# A three-helix minibinder against an endolysin

Target, an endolysin: MRTSQRGIDLIKSFEGLRLSAYQDSVGVWTIGYGTTRGVTRYMTITVEQAERMLSNDIQRFEPELDRLAKVPLNQNQWDALMSFVYNLGAANLASSTLLKLLNKGDYQGAADQFPRWVNAGGKRLDGLVKRRAAERALFLEPLS

Starting binder, 65 residues: MLTPEERAVLEKAIQFARERGDEELIRALERLRRLFERPGFRVSRGARERLFLEVAVRYGYFVEE

The predicted pose of the binder on its target:
């Protein structure tokens, strides 16, 4: 399945946008919505380029979600899980209670696991609380 | 010298980078690991804590509650 524009917009809402290359805390050249692949000092991009880069980065994770989810996903559930995977990585989803419950067909139980993923490096972060709540809400939203 | 938790943060980040095929990020994280294991390398506690928190948040070290 492919991530919809709504899923892309959800990810964008939690990632910062930079149009000029900068180094992150480990010295890695970064641009756009967090793209590091192929980024060099002095690189600049347009908003349209940043969106293409983000879409390409998301597409690289889509096979991982396809492989991990053993039950049907609607578009909202897919988009919510893609935002989750983009933030946390496929390995964290693979080992999660969320995925275990999802793969038993317990969609509500899986949705209830999003709020459990609010700690990075042993610290509870308000930004993660907000992100997990938005992902859970989308996951639970019925298709129109 | 890396603590066990700091080592886990870097190992998760390297795994995250491998999932993305990001060779530059892998090399940067490996250089960071070597730097902290270098004899005589020092950085303030606050700078160290902020660095590893930023790596954890950005590169996939999350703890399930």
């Amino acid at each position: 399945m492919r991530t919809s524009q709504r899923g892309i917009d959800l990810i964008k809402s939690f990632e910062g946008l930079r149009l000029s290359a900068y180094q992150d805390s480990v010295g890695v050249w970064t641009i756009g919505y967090g793209t590091t692949r192929g980024v060099t000092r002095y690189m600049t991009i347009t908003v349209e380029q940043a969106e293409r880069m983000l879409s390409n980065d998301i597409q690289r994770f889509e096979p991982e979600l396809d492989r991990l989810a053993k039950v049907p996903l609607n578009q909202n559930q897919w988009d919510a899980l893609m935002s989750f995977v983009y933030n946390l990585g496929a390995a964290n989803l693979a080992s999660s209670t969320l995925l275990k419950l999802l793969n038993k067909g317990d969609y509500q139980g899986a949705a209830d696991q999003f709020p459990r993923w609010v700690n990075a490096g042993g610290k509870r972060l308000d930004g993660l609380v907000k992100r997990r709540a938005a992902e859970r809400a989308l996951f639970l939203e019925p298709l129109s | 010298m890396l603590t066990p938790e700091e080592r886990a943060v870097l190992e998760k980040a390297i795994q995250f980078a491998r999932e993305r095929g990001d060779e530059e990020l892998i090399r940067a994280l490996e250089r960071l690991r070597r730097l902290f294991e270098r004899p005589g390398f020092r950085v303030s506690r606050g700078a160290r804590e902020r660095l590893f928190l930023e790596v954890a948040v950005r590169y996939g070290y999350f703890v399930e509650e």

The site has a polar, partly acidic stretch around the target's D24, S25 and V26, a helical patch from Y86 to N92, and a segment from R116 to L128. In the starting design, binder helix 1 lies against the helical patch, while helices 2 and 3 approach the D24 stretch. The binder's tail sets F62 among the target's L88, W117, A120 and L128, then pairs backbone to backbone with its N119 and R116.

Nothing here is measured in a laboratory: every structure and outcome is a computed prediction. Each design mutates the incumbent, the best binder so far, and is compared with it. Mutations carry forward only when a design replaces the incumbent.

## Around the target's D24 and V26

The first design combines E54R and Y59H in helix 3 with E64D in the tail, and its predicted affinity is lower. In the incumbent, E54 hydrogen-bonds to the target's S25, Y59 to its D24, and E64 to its T97. Reversing one charge and shortening two side chains could disturb all three links, but the model cannot place the mutant reliably.

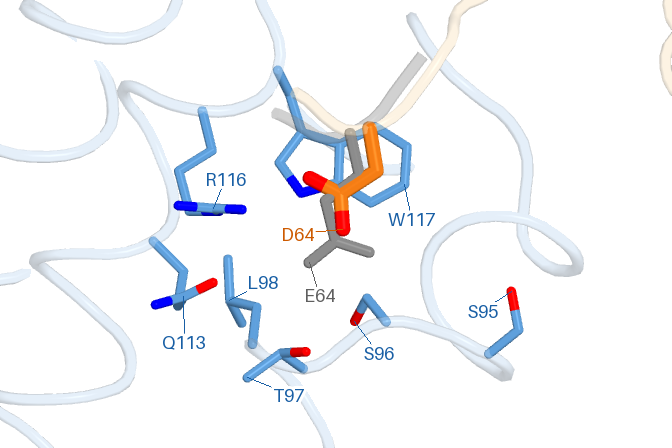
E64D near the target's T97 and W117, with the old side chain gray, the new one orange and target residues blue. In every panel, a dashed line is a polar contact in that particular model; the discussion ignores those that don't recur across predictions.

L25A, in helix 2, is predicted to strengthen binding and becomes the incumbent. The leucine only grazes the target's V26 and V28, so there is little to lose. With alanine, binder A28 settles against the target's V26, and Y59 against its D24 and V26, although V57 and E65 each give up some packing. Removing bulk plausibly lets the neighbors sit closer.

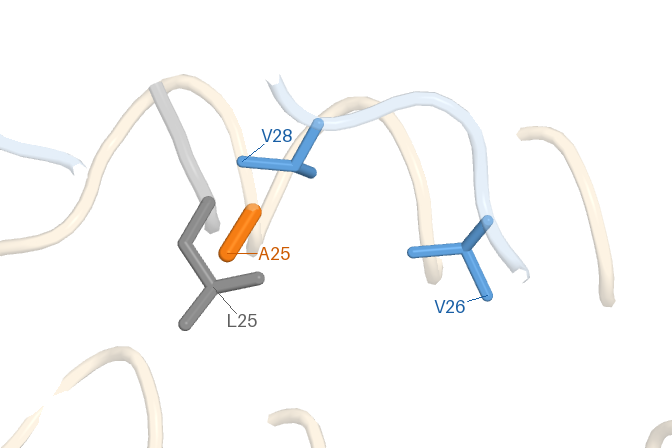
L25A beside the target's V26 and V28.

Pairing F16I in helix 1 with E65H at the tail's tip is computed to be strongly unfavorable. F16 had rested on the target's L88 and G89, and E65 on its R116. Isoleucine lacks the ring's flat face, and histidine removes a negative charge beside an arginine. No dependable structure emerges to tell these possibilities apart.

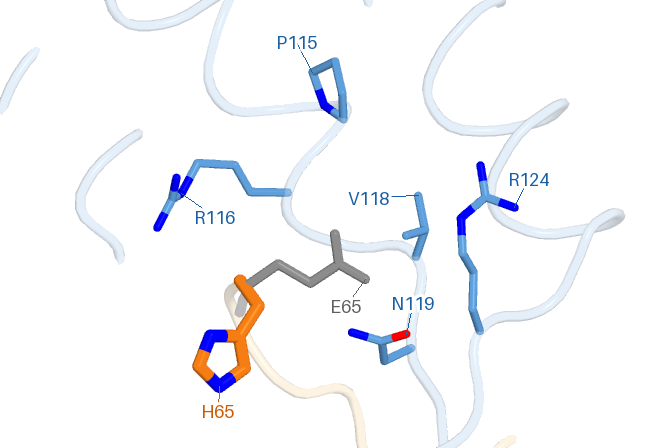
E65H near the target's R116, N119 and R124.

With E24K and L32F in helix 2 and Y59F in helix 3, predicted affinity is much lower and the binding mode uncertain. Binder E24 and L32 only brush the target, whereas Y59 hydrogen-bonds to the target's D24. Phenylalanine lacks the necessary hydroxyl, which makes it a suspect, though the other mutations may contribute.

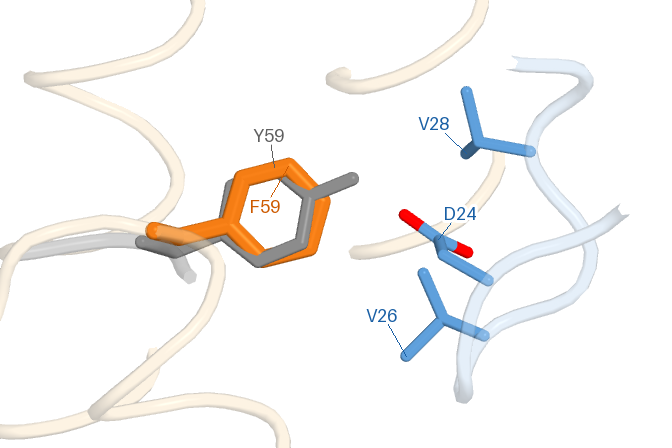
Y59F beside the target's D24, V26 and V28.

## The target's L88 patch and the flanking helices

A design carrying F16W in helix 1 and V63E in the tail is expected to be a weaker binder. W16 makes only glancing contact with the target's L88, where phenylalanine covered L88 and G89. E63 keeps the backbone pairing with the target's N119 and adds a hydrogen bond to its G122 backbone, but loses valine's packing. The new bond apparently does not make up for the lost contact.

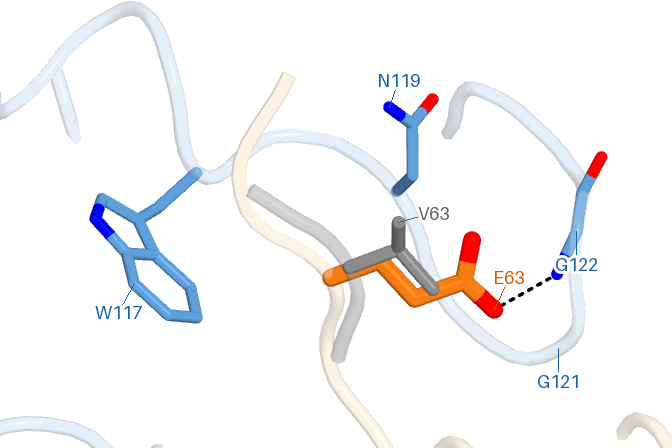
V63E near the target's N119 and G122.

E11D and F16W in helix 1, together with A25L in helix 2, are predicted to weaken binding greatly. Binder position 11 has no steady contact, position 16 faces the target's L88, and A25L restores the bulk whose removal helped earlier. That reversal may matter, but without a trustworthy structure the large drop remains unassigned.

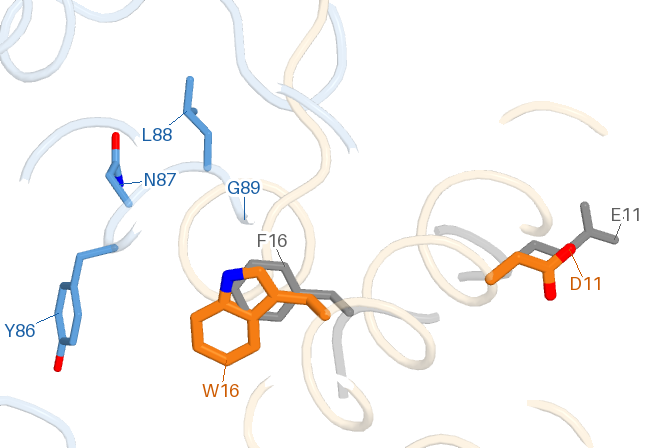
F16W and E11D, with the target's Y86, N87, L88 and G89.

L32M, in helix 2, leaves predicted affinity about the same, and the incumbent stays. Leucine and methionine both just brush the target's V26, and binder Y59 loses its packing on the target's D24 without evident cost. This peripheral position seems to accept either hydrophobic side chain.

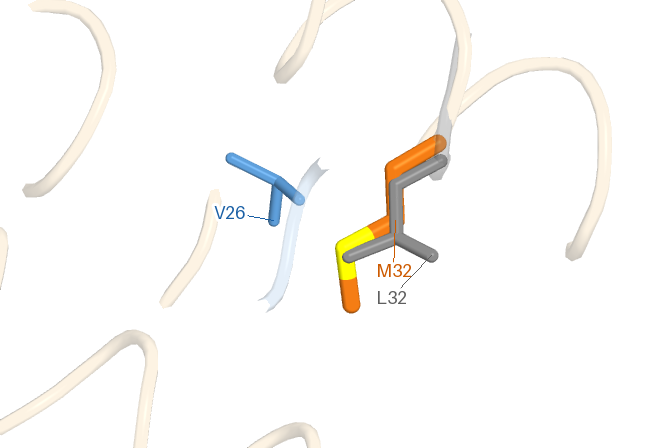
L32M beside the target's V26.

Two mutations in helix 3, L51S and V55Y, are computed to be highly unfavorable. L51 had packed against the target's S25, while V55 lightly touched its S25 and V26. Serine gives up hydrophobic surface, and tyrosine may crowd that loop. Both ideas are conjecture, since the mutant's placement is unreliable.

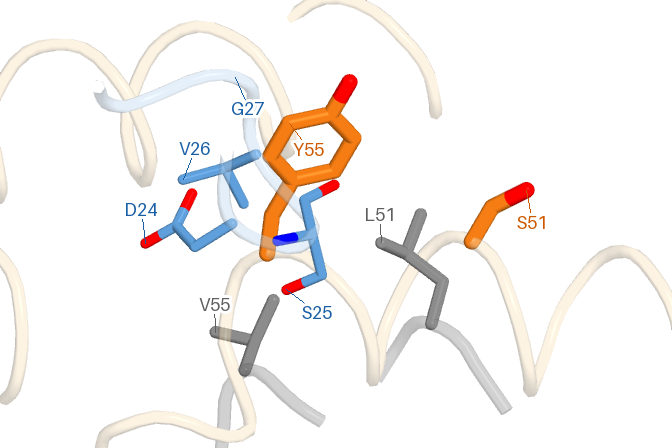
V55Y and L51S laid onto the earlier design's pose, near the target's D24, S25 and V26.

F16L in helix 1, combined with A56S and R58Q in helix 3, gives a much lower predicted affinity. L16 only skims the target's L88 patch, while S56 still rests on its A120. Neutral Q58 finds hydrogen bonds to the target's S25 but forfeits arginine's salt bridge with D24 and bond to the G34 backbone. Binder L51 also leaves the target's S25. Losing the charge pair is a plausible cause, though not an isolated one.

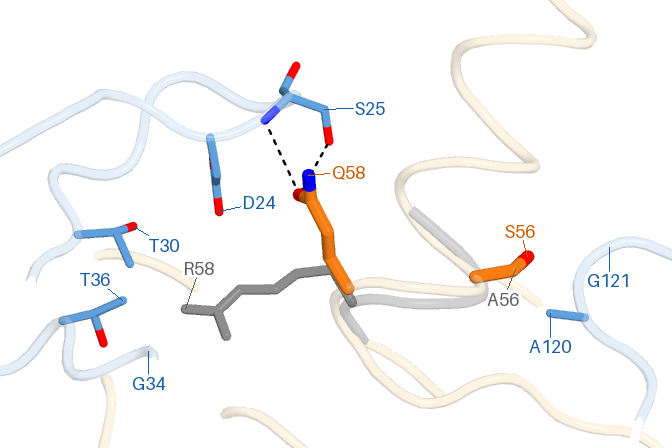
R58Q and A56S, with the target's D24, S25, G34 and A120.

## The tail and the outer contacts

R31E in helix 2, with V63A and E65N in the tail, is predicted to weaken binding. Binder position 31 makes no lasting contact either way. A63 and N65 preserve backbone pairing with the target's N119 and R116 but no longer pack against them, and binder L53 loses contact with the target's K123. The tail's side chains seem to add something beyond the pairing.

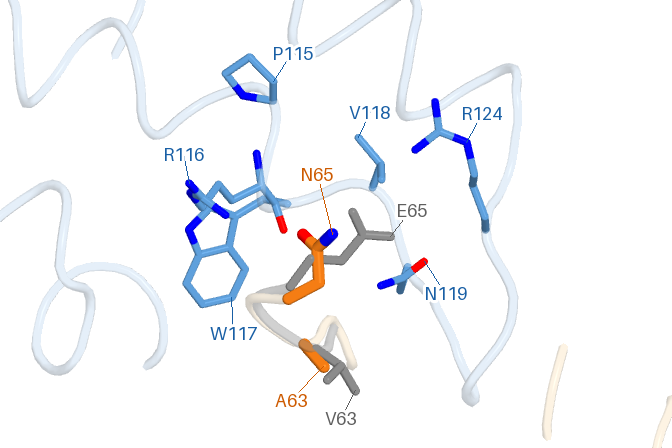
E65N and V63A near the target's R116, V118 and N119.

R20V, at the end of helix 1, is expected to make a far weaker binder. Arginine lies against the target's F61 and hydrogen-bonds to its Y86 backbone. Short, nonpolar valine can neither reach as far nor donate that bond. The mutant has no credible pose, but as a lone mutation it shows how heavily the prediction depends on R20.

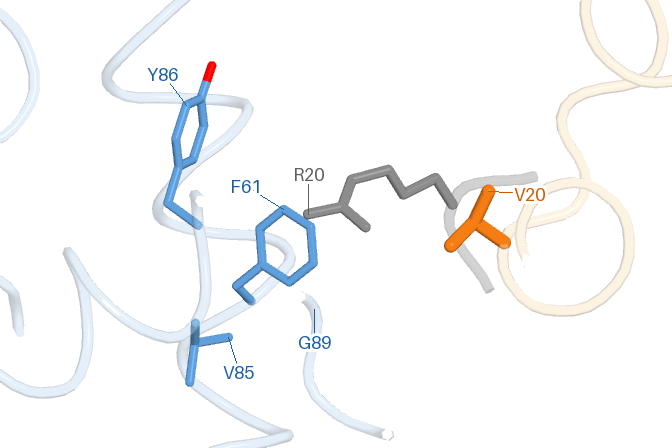
R20V near the target's F61 and Y86.

For F16W in helix 1, E54D in helix 3 and E65Q in the tail, predicted affinity is lower. W16 trades packing on the target's L88 and G89 for a hydrogen bond to its N87 backbone, and D54 still touches its S25. Q65 keeps its backbone bonds to the target's R116 but packs on N119 instead. Losing a negative charge near the target's arginines may hurt, though the contacts do not settle it.

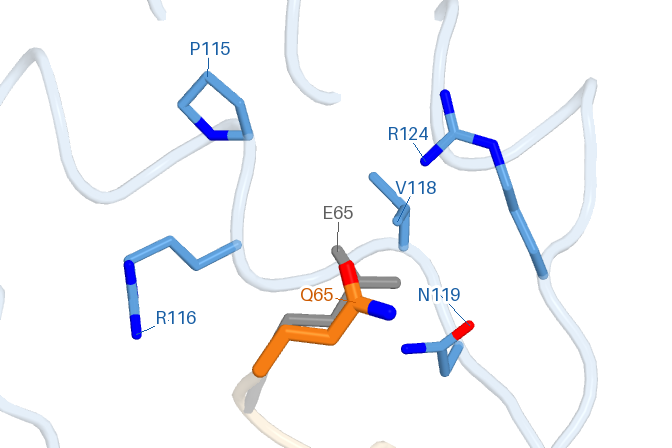
E65Q near the target's R116, N119 and R124.

The adjacent helix 1 mutations Q15R and F16E are computed to be very unfavorable. Q15 hardly reaches the target's A91, whereas F16 covers its L88 and G89. A carboxylate would be costly to bury against that nonpolar surface, but no reliable structure supports the inference.

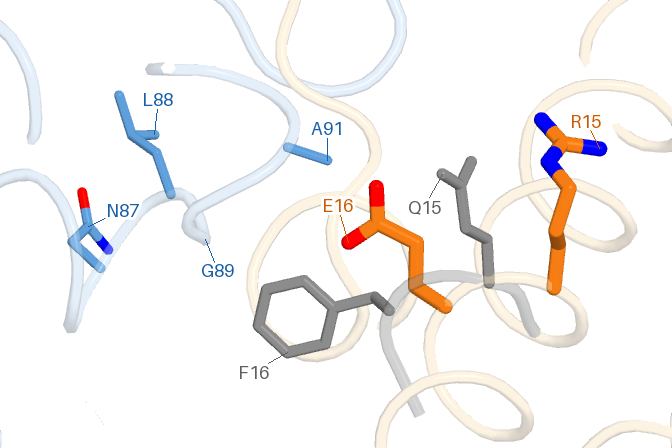
F16E and Q15R near the target's L88, G89 and A91.

L29V in helix 2, with L53M and Y59Q in helix 3, is predicted to weaken binding sharply. All three original side chains pack on the target: L29 on V26, L53 on A120, K123 and L125, and Y59 on D24 and V26. Valine is shorter, methionine more flexible, and glutamine has no ring. With the pose unresolved, any of them could be responsible.

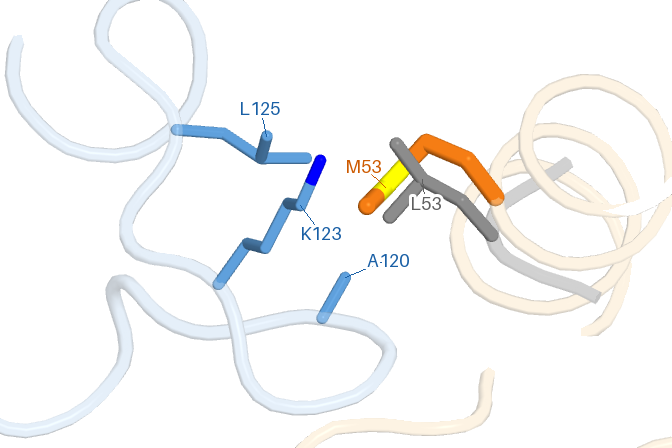
L53M beside the target's A120, K123 and L125.

A design with A28W and L29W in helix 2 and E65F in the tail is expected to be a much weaker binder. A28 and L29 already lie against the target's V26, so two tryptophans may not fit. Phenylalanine also removes the acid beside the target's R116. The model offers no firm placement to check either explanation.

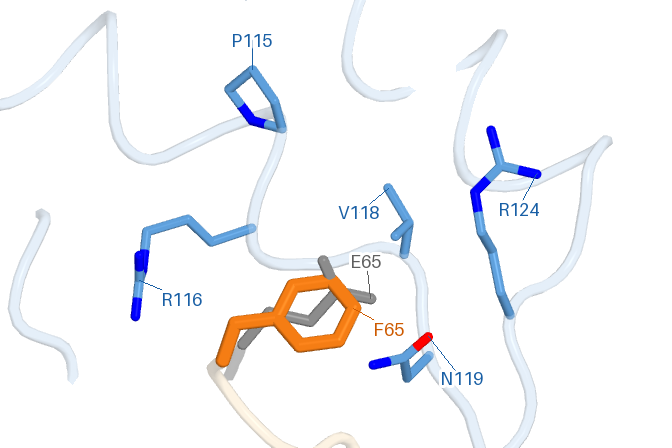
E65F near the target's R116, V118 and R124.

## The target's T36 loop and the cluster around F62

With E24R in helix 2 and E54D in helix 3, predicted affinity is higher, and this design becomes the incumbent. Binder E24 scarcely touched the target's V28, whereas the longer arginine donates a hydrogen bond to the target's V39 backbone. D54 packs on the target's S25, as glutamate did. The new bond is the likelier explanation, although neither mutation is tested alone.

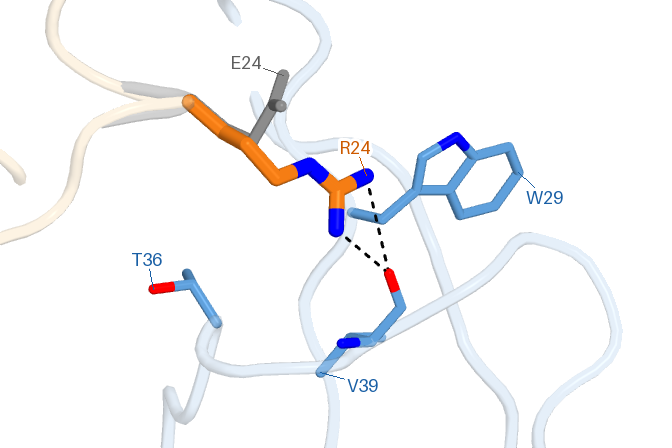
E24R near the target's W29, T36 and V39.

F16W in helix 1, E23D in helix 2 and Y61V in the tail are together computed to be favorable, and all three carry forward. W16 now both packs on the target's L88 and hydrogen-bonds to its N87 backbone. D23 makes no steady contact, and V61 gives up tyrosine's packing and backbone bond with the target's G121.

Elsewhere, binder R24 gains a bond to the target's T36 backbone, and E19 and L53 gain packing, while D54, A56 and F62 lose some. Since F16W also appears in three designs predicted to be weaker, its value may depend on its neighbors. No single mutation can take the credit.

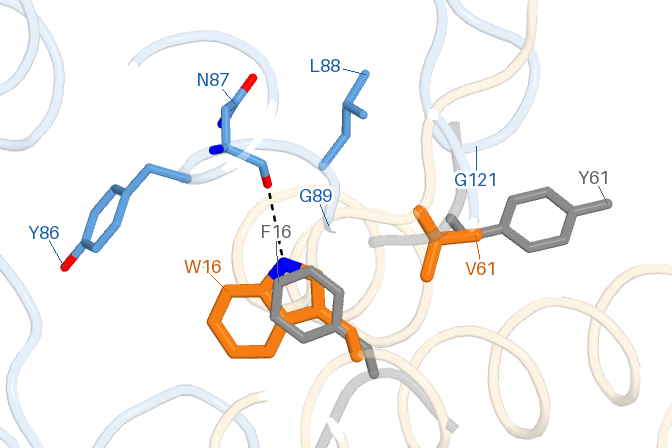
F16W and Y61V, with the target's N87, L88 and G121.

D54E in helix 3 and F62R in the tail lower predicted affinity greatly. E54 regains packing on the target's S25. R62 hydrogen-bonds to the target's N87, but puts a positive charge among its L88, W117 and L128, close to its R132. Binder R24 also loses its bond to the target's T36. Burying a charge near a like charge is the probable penalty, especially as earlier incumbents tolerate E54.

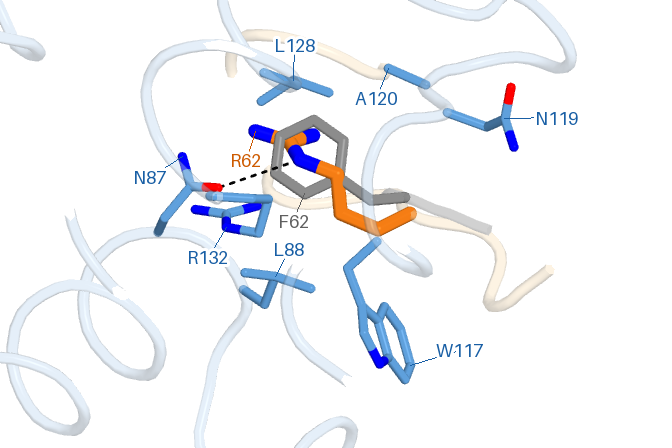
F62R among the target's N87, L88, W117, L128 and R132.

E11D and K12R, both in helix 1, are computed to be roughly neutral, so the incumbent stands. Neither original residue contacts the target steadily, and nor does D11. R12 gains a hydrogen bond to the target's N92 while binder R24 loses its bond to the target's T36, changes that may offset each other.

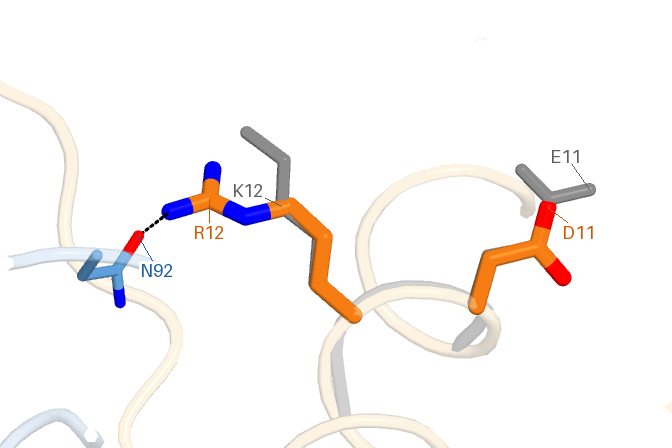
K12R and E11D, with the target's N92.

## The interface as a whole

The best design carries F16W, E23D, E24R, L25A, E54D and Y61V. Its interface is modelled with confidence, and its predicted affinity is much higher than that of the starting binder.

Final sequence: MLTPEERAVLEKAIQWARERGDDRAIRALERLRRLFERPGFRVSRGARERLFLDVAVRYGVFVEE

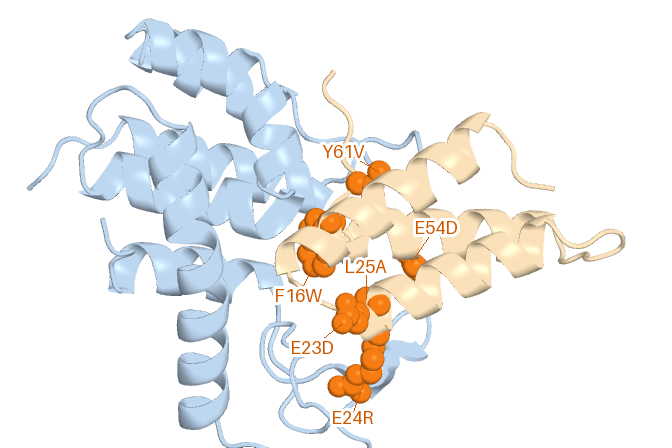
The final complex, with the target pale blue, the binder pale orange and the side chains that differ from the start as orange spheres.

The predictions favor long hydrogen-bond donors that reach the target's backbone: binder R20 to Y86, and R24 to T36 and V39. They also favor a small residue at binder position 25. These preferences are clearest at positions 20 and 25, where single mutations isolate the effect.

The remaining guidance comes from combined mutations and modelled contacts. The target's D24 is well matched by binder R58 and Y59, while its V26 suits the modest hydrophobic side chains of A28 and L29. The L88 region favors aromatic rings at binder positions 16 and 62, with L53 against the target's A120 and L125. The tail is best left paired with the target's N119 and R116, through V63 and an acidic E65, which in the final model also forms a salt bridge with the target's R124.

The predictions argue against shortening binder R20 to valine, crowding the target's V26, removing the partners of its D24, or placing charges against its L88 patch, particularly a positive one near R132.